Designing a nanobody against YgiN

The target is YgiN, a putative quinol monooxygenase from Planctomycetia. The sequence here may represent just one domain.

Target sequence: MIHVIATITLHPGVREPYLEVFRWVTPLVRAEAGCIEYQATIDVPTTIAVQDGPHDNVVTVVEKWESVEALYAHSATSHMTEYREKVKNFVTGVKLVVSQAAF

Starting nanobody: QVQLVESGGGLVQAGGSLRLSCAASGFTVSDNYVGWYRQAPGKQRELVAAIFSADVTYYADFVEGRFTISRGNAKNTVYLQMNSLSVEDTAVYYCATTLKLSSWSPEVYWGQGTQVTVSS

Modelled complex:
């Protein structure tokens, strides 16, 4: 089982149209073999001094997959190809963390 | 040096029109995102319209077909044609670009803004 954290950076002000596309693709991803969790999240304002943000132009995607192989299959699906085309003009950057339980 | 300079604001009666200009230097508008934003007193800055590469456009819902974003590549300028203006359109209008010059993290560059005032 692996954890994936994707940080999607957007042009200022386009988060809502970006999230509309993400809402469309989410059930398709959740139906994939090996998908355990797949959820777009947005920053929450807090008083925690070390919090990075909140940023109104960032979407953090929280995922769990059964294996790295399931994650590779996910990236190759037709709905992910369509997703990338639909959001290409909104997205300015993507950062991906792939990790496993340390203990 | 990246710079954006807005012009074309002013005072206009409700139902009138204005054309805003965003003159760019240090990058080419034909290849890059340019957005028009506005900020009314006491409100957060909000996206009005954007133009992407290949002249793909986006408009905020409140625009309701009244505004048109375009670019003049020969002048390296992005325009916002604003028609059927109402008092609710009164704001400082800014243009901005997002560029990836030297890092994985893109940077946003803002103009200084141009005031639009719509009188009833």
């Amino acid at each position: 089982m692996i954890h994936v954290i994707a940080t999607i950076t957007l042009h200022p002000g386009v988060r809502e149209p970006y999230l509309e596309v993400f809402r469309w693709v989410t059930p398709l991803v959740r139906a994939e073999a090996g998908c355990i969790e797949y959820q777009a999240t947005i920053d929450v304002p807090t008083t925690i001094a070390v919090q990075d943000g909140p940023h109104d132009n960032v979407v953090t995607v929280v995922e769990k997959w059964e294996s790295v192989e399931a994650l590779y299959a996910h990236s190759a699906t037709s709905h992910m190809t369509e997703y990338r085309e639909k959001v290409k003009n909104f997205v300015t950057g993507v950062k991906l963390v792939v990790s496993q339980a340390a203990f | 040096q990246v710079q954006l300079v807005e012009s074309g604001g002013g005072l206009v009666q409700a139902g009138g029109s204005l054309r805003l200009s965003c003159a760019a230097s240090g990058f080419t508008v034909s290849d890059n995102y340019v957005g028009w934003y506005r900020q009314a007193p006491g409100k957060q800055r909000e996206l009005v319209a954007a133009i992407f590469s290949a002249d793909v456009t986006y408009y905020a819902d409140f625009v309701e077909g009244r505004f048109t974003i375009s670019r003049g590549n020969a002048k390296n300028t992005v325009y916002l044609q604003m028609n059927s203006l109402s008092v609710e359109d009164t704001a400082v209008y800014y243009c901005a670009t997002t560029l990836k010059l030297s890092s994985w993290s893109p940077e946003v560059y803002w103009g200084q803004g141009t005031q639009v005032t719509v009188s009833s």

Both chains are numbered sequentially, with no antibody numbering scheme. The target's site comprises a loop (H11, P12, G13, V14), helical residues P17, N89 and F90, and strand residue T92. The nanobody starts with Y33 and T98 against target H11, Y37 and V108 against P12, and F52 against N89 and F90.

Every structure and binding outcome here is computed rather than measured. Each mutant is compared with the template, the best design so far.

1. Problem: What is the verdict on swapping Y to R at position 33, T to S at 98 and W to Y at 104? Solution: Unfavourable; predicted binding falls sharply. In the template, Y33 touches target H11, T98 hydrogen-bonds to it, and W104 rests on target K95. The mutant has no reliable placement, and no single swap can be blamed.

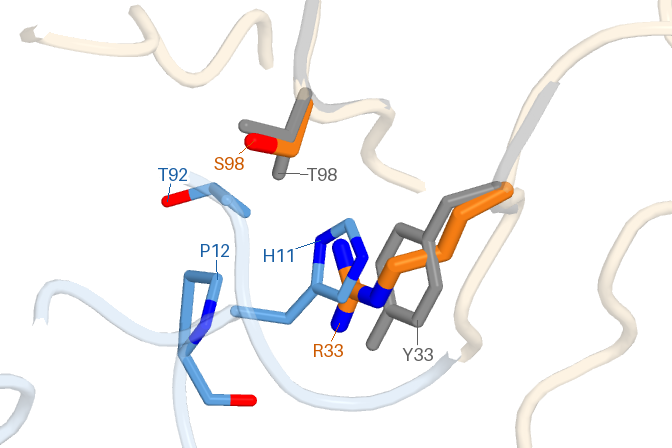
Y to R at 33 and T to S at 98, overlaid on the template's pose near target H11, P12 and T92, with old side chains gray, new ones orange and target residues blue. Only one of the repeated predictions is pictured each time, with dashes for its possible hydrogen bonds; the text follows the consensus of the predictions, so the two can differ.

2. Problem: What follows from F to Y at position 52 and P to N at 106? Solution: Decline, predicted to be steep. F52 in CDR2 lies against target N89 and F90, and P106 in CDR3 against target T92. Both swaps add polarity, which may suit this patch poorly, but the mutant's pose is too uncertain to tell.

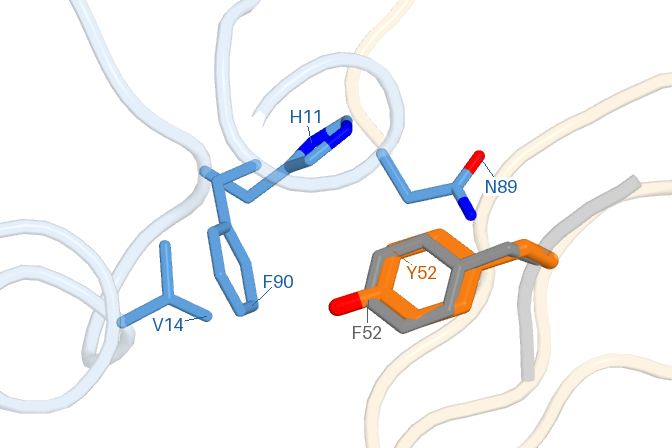
F to Y at 52, beside target H11, N89 and F90.

3. Problem: Does the nanobody bind more tightly with D to N at position 31 and W to Y at 104? Solution: Yes, more tightly, by prediction. Position 31 in CDR1 has no lasting contact either way, and Y104 gives up the tryptophan's contact with target K95. The contacts don't explain the gain. Both swaps enter the template.

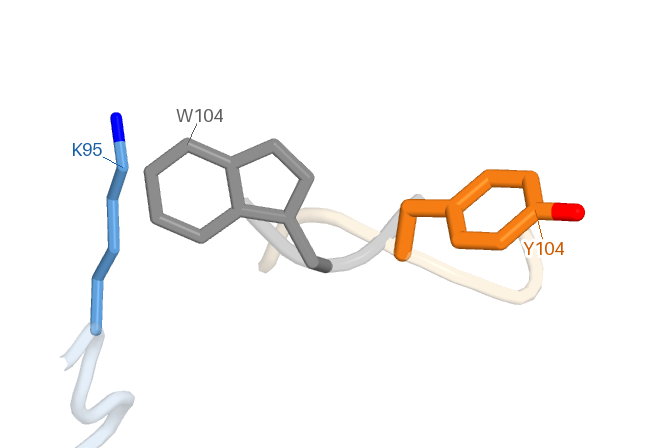
W to Y at 104, with target K95.

4. Problem: Does T to D at position 98 make a better binder? Solution: No, the two are predicted to be on par. This CDR3 aspartate keeps the hydrogen bond to target H11 and also reaches P12. Binder Y33 gains a hydrogen bond to that proline's backbone, while binder W110 loses touch with it. These changes may cancel out, and T98 stays.

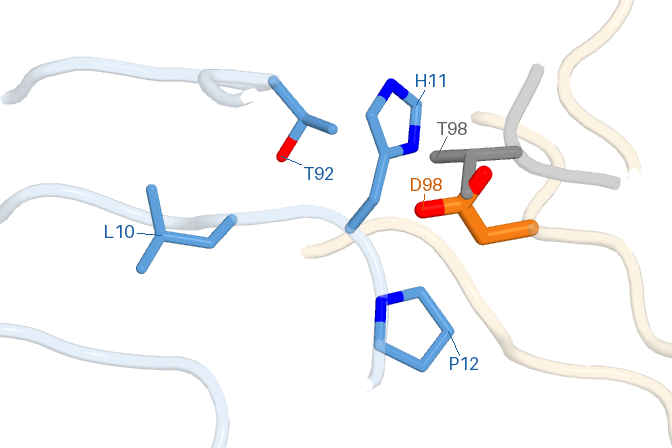
T to D at 98, near target H11, P12 and T92.

5. Problem: Would Y to D at position 33 tighten or loosen the grip? Solution: Loosen it greatly, as modelled. The CDR1 tyrosine leans on target H11, whereas the mutant finds no convincing pose. A short, charged side chain probably cannot replace the broad surface a ring offers histidine.

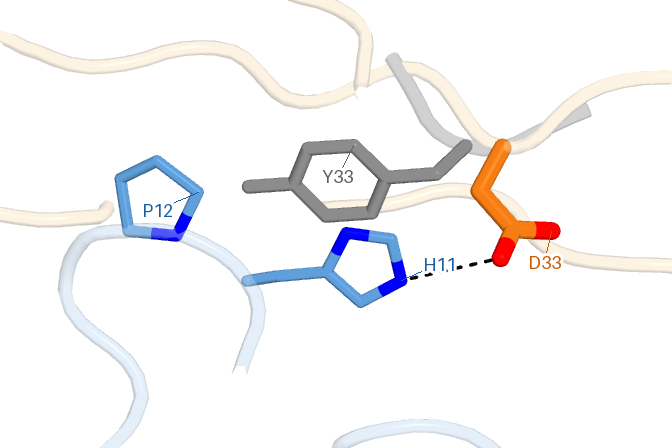
Y to D at 33, beside target H11 and P12.

6. Problem: What verdict would you give Y to F at position 33, Y to W at 104 and V to T at 108? Solution: Neutral; predicted binding is about flat. F33 still meets target H11, position 104 still lacks a steady partner, and T108, shaped much like valine, still touches target P12. The template stands.

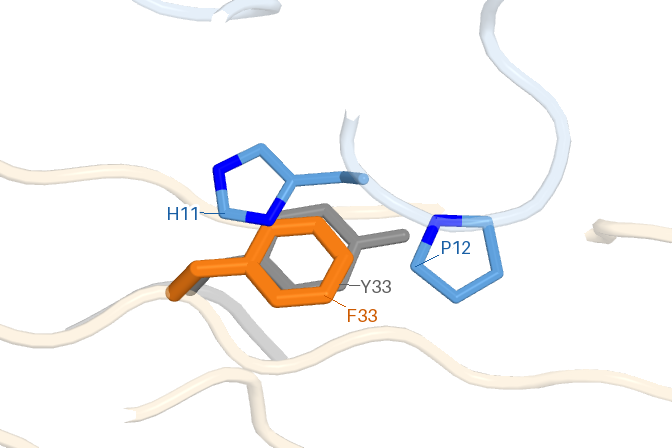
Y to F at 33, beside target H11 and P12.

7. Problem: What is the binding consequence of Y to F at position 33 with Y to A at 58? Solution: Essentially none is predicted. F33 maintains the contact with target H11, while alanine in CDR2 loses the tyrosine's contact with target P17. Either that loss matters little or the other swap offsets it. Neither is kept.

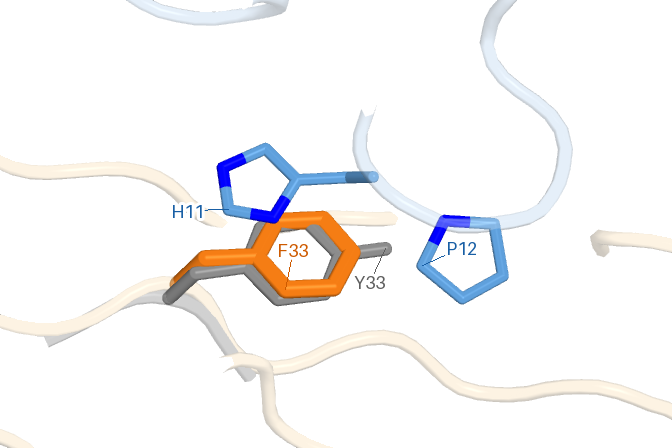
Y to F at 33, with target H11 and P12.

8. Problem: Is binding tighter with S to T at position 53 and T to I at 98? Solution: No, it is predicted to be far weaker. S53 only grazes target N89, but T98 makes a hydrogen bond to target H11 that an isoleucine side chain cannot. That is a plausible cause, though the swaps come together and no dependable pose emerges.

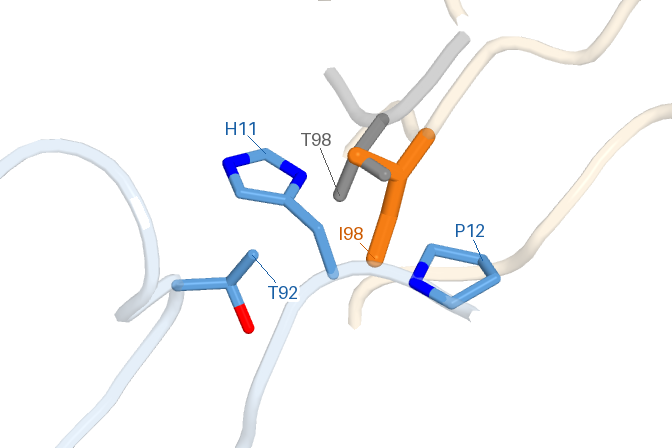
T to I at 98, near target H11, P12 and T92.

9. Problem: Is the version with T to S at position 98 a better binder? Solution: No, it is predicted to be poorer. Serine retains the hydrogen bond to target H11 but no longer nestles against it. Threonine and aspartate do both, so the bond seems to work best with a little more bulk behind it.

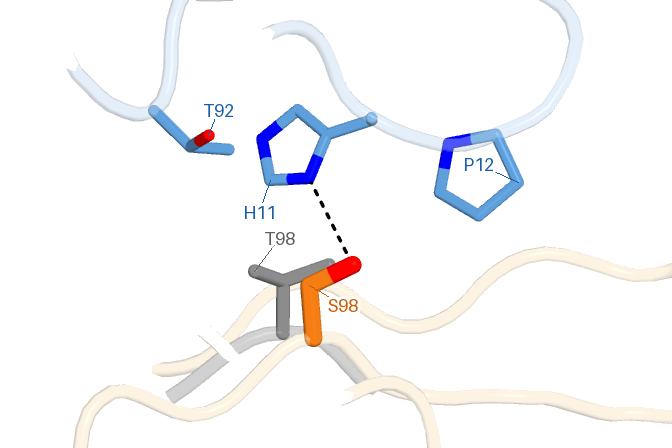
T to S at 98, near target H11, P12 and T92.

10. Problem: Would Y to S at position 33 plus T to S at 98 tighten or loosen the grip? Solution: Loosen it, by a wide computed margin. Both original residues press against target H11, and the mutant cannot be placed with confidence. Shrinking both likely leaves that histidine too little to rest on.

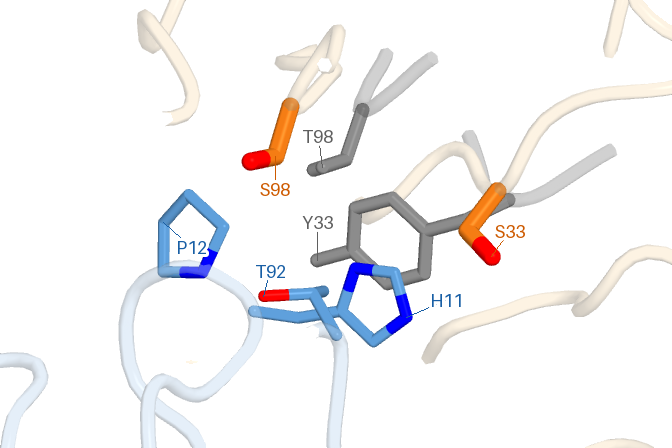
Y to S at 33 and T to S at 98, around target H11, P12 and T92.

11. Problem: How would you judge F to G at position 52, S to I at 53 and Y to W at 58? Solution: Unfavourable; predicted binding drops steeply. In the template, these CDR2 residues meet target N89, F90 and P17, but the mutant has no clear pose. Removing the F52 ring is one suspect, and crowding by the larger newcomers is another.

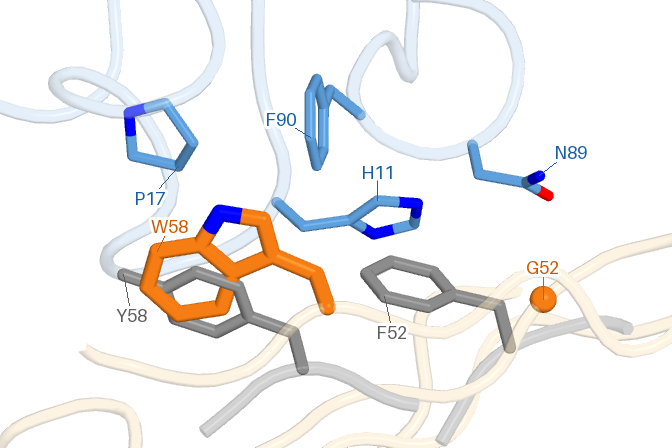
F to G at 52 and Y to W at 58, with target P17, N89 and F90.

12. Problem: Which word describes the effect of Y to F at position 33 alone? Solution: Improvement, according to the prediction. Both rings sit against target H11, so the contacts don't show why. Perhaps the tyrosine's hydroxyl is awkward to bury here. The accompanying swaps in mutants 6 and 7 may have masked the benefit. F33 joins the template.

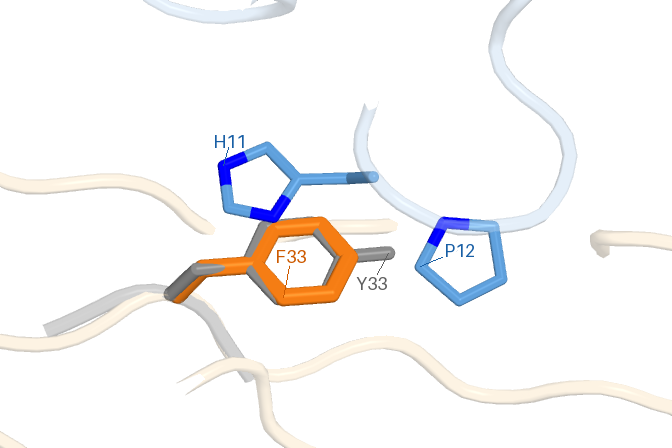
Y to F at 33, next to target H11 and P12.

13. Problem: Does the nanobody bind more tightly with F to Q at position 52, K to H at 100 and P to S at 106? Solution: No, far less tightly, as computed. The template's F52 now spans target H11, N89 and F90, while K100 brushes target T92 and P106 rests on it. Losing the ring could be costly, but the mutant's placement is unreliable and no swap is isolated.

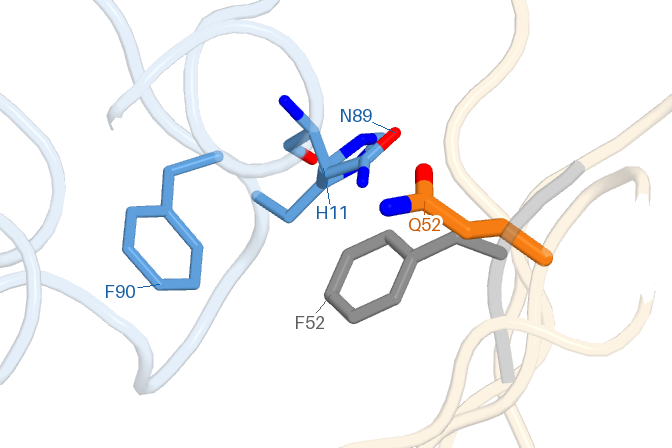
F to Q at 52, overlaid on the template's pose near target H11, N89 and F90.

14. Problem: Does F to T at position 33 give a better binder? Solution: No, a much poorer one is predicted. Threonine still touches target H11, but binder F52 no longer does. The ring at 33 may both cover the histidine and help position its neighbour.

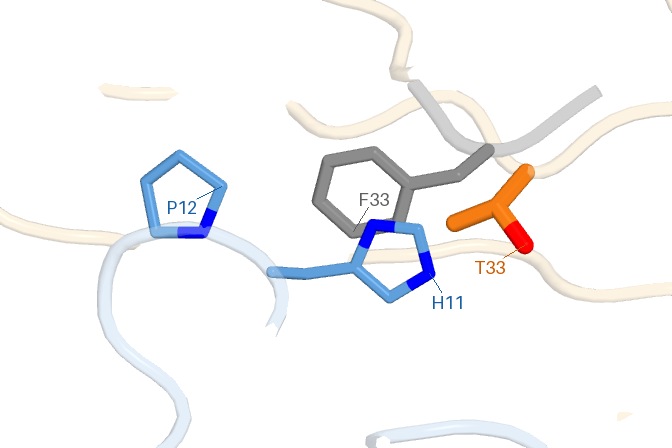
F to T at 33, beside target H11 and P12.

15. Problem: Would A to G at position 54, T to D at 98 and P to R at 106 tighten or loosen the grip? Solution: Tighten it, in the model. Position 54 has no steady contact before or after, and R106 takes over the contact with target T92. D98 keeps the hydrogen bond to target H11, and binder D98 and F33 both reach target P12 as binder W110 leaves it. Since D98 alone is neutral on an earlier template, the gain may depend on its companions or on F33. All three swaps are carried forward.

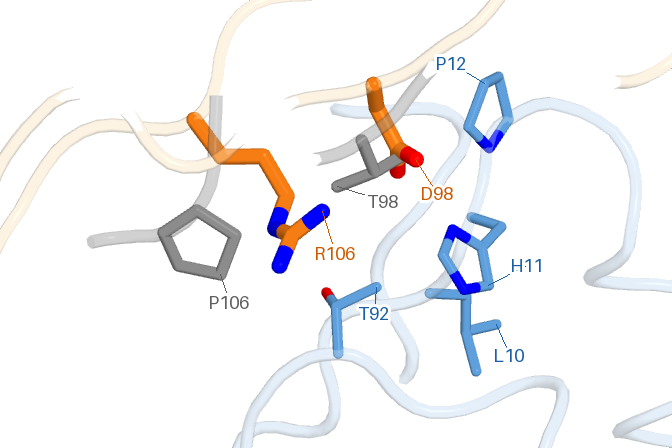
T to D at 98 and P to R at 106, near target H11, P12 and T92.

16. Problem: What is the verdict on F to G at position 33, R to N at 106 and V to F at 108? Solution: Unfavourable; predicted binding plunges. The template's residues cover target H11, P12 and T92, and the mutant yields no trustworthy pose. Losing the ring at 33 would fit earlier results, though the other swaps may contribute.

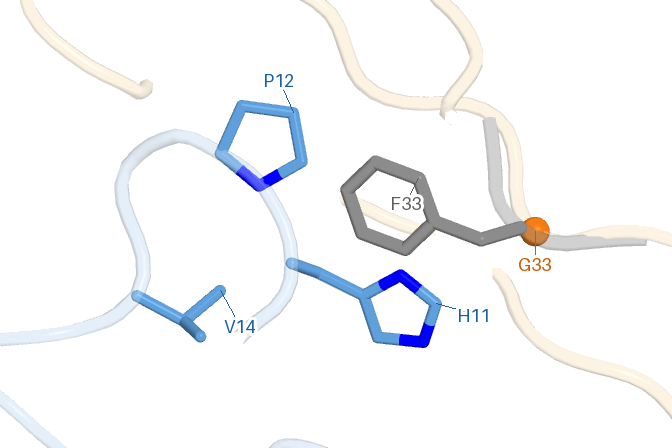
F to G at 33, overlaid on the template's pose near target H11, P12 and V14.

17. Problem: What comes of F to Q at position 52 alone? Solution: Decline, and a large one by prediction. Glutamine gains a hydrogen bond to target H11 but gives up the ring's close fit against H11, N89 and F90. The polar bond apparently cannot repay that lost surface.

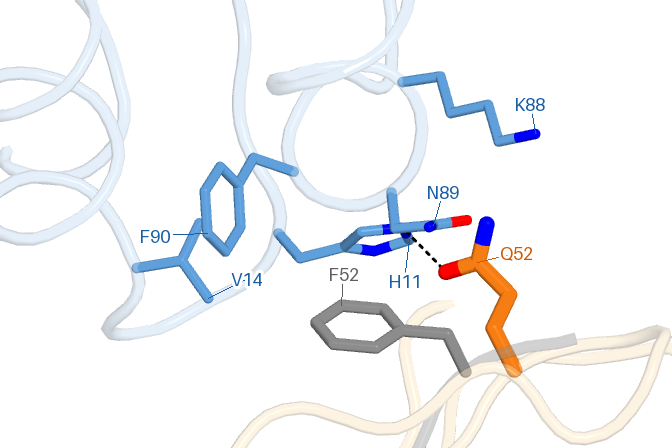
F to Q at 52, with target H11, N89 and F90.

18. Problem: Does F to W at position 33 make binding tighter? Solution: No, modelled binding is far weaker. Tryptophan still meets target H11 but trades P12 for V14, and binder F52 loses target F90. The larger ring probably disturbs the fit around it.

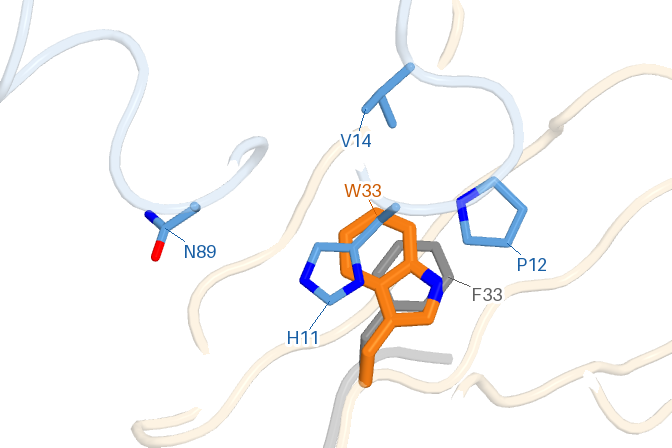
F to W at 33, among target H11, P12, V14 and N89.

The best design overall is mutant 15, with a confidently modelled interface and far better predicted binding than the start. It carries D to N at position 31, Y to F at 33, A to G at 54, T to D at 98, W to Y at 104 and P to R at 106.

Final sequence: QVQLVESGGGLVQAGGSLRLSCAASGFTVSNNFVGWYRQAPGKQRELVAAIFSGDVTYYADFVEGRFTISRGNAKNTVYLQMNSLSVEDTAVYYCATDLKLSSYSREVYWGQGTQVTVSS

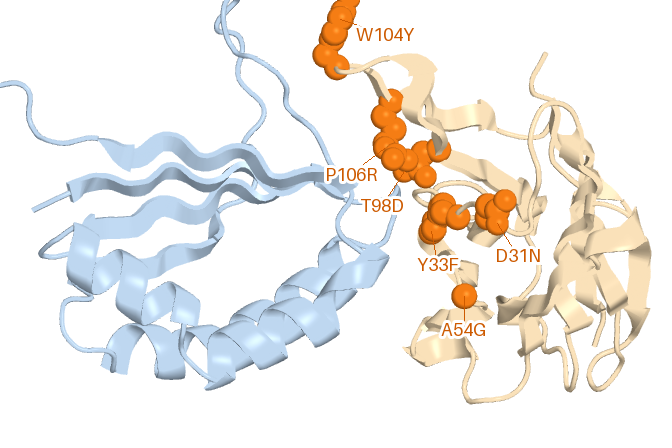
The final complex, with the target pale blue, the binder pale orange and side chains that differ from the start as orange spheres.

What does this target want? The predictions favour a binder that closely surrounds target H11 and P12. At binder position 33 they favour phenylalanine: tyrosine is workable, while aspartate, threonine and bulky tryptophan do much worse. At 52 they favour phenylalanine again, bridging target H11, N89 and F90. At 98 they favour aspartate or threonine, which both hydrogen-bond to target H11 and fit against it.

The binder's framework contributes too, though these positions go untested: Y37 hydrogen-bonds to the backbone of target P12, and L47 lies on target G13 and V14. Binder Y58, R106 and V108 meet target P17, T92 and P12 respectively, but none is varied alone, so their preferences are less certain. Above all, the predictions argue against small or polar replacements for the rings at 33 and 52, an oversized ring at 33, and trimming 98 to serine.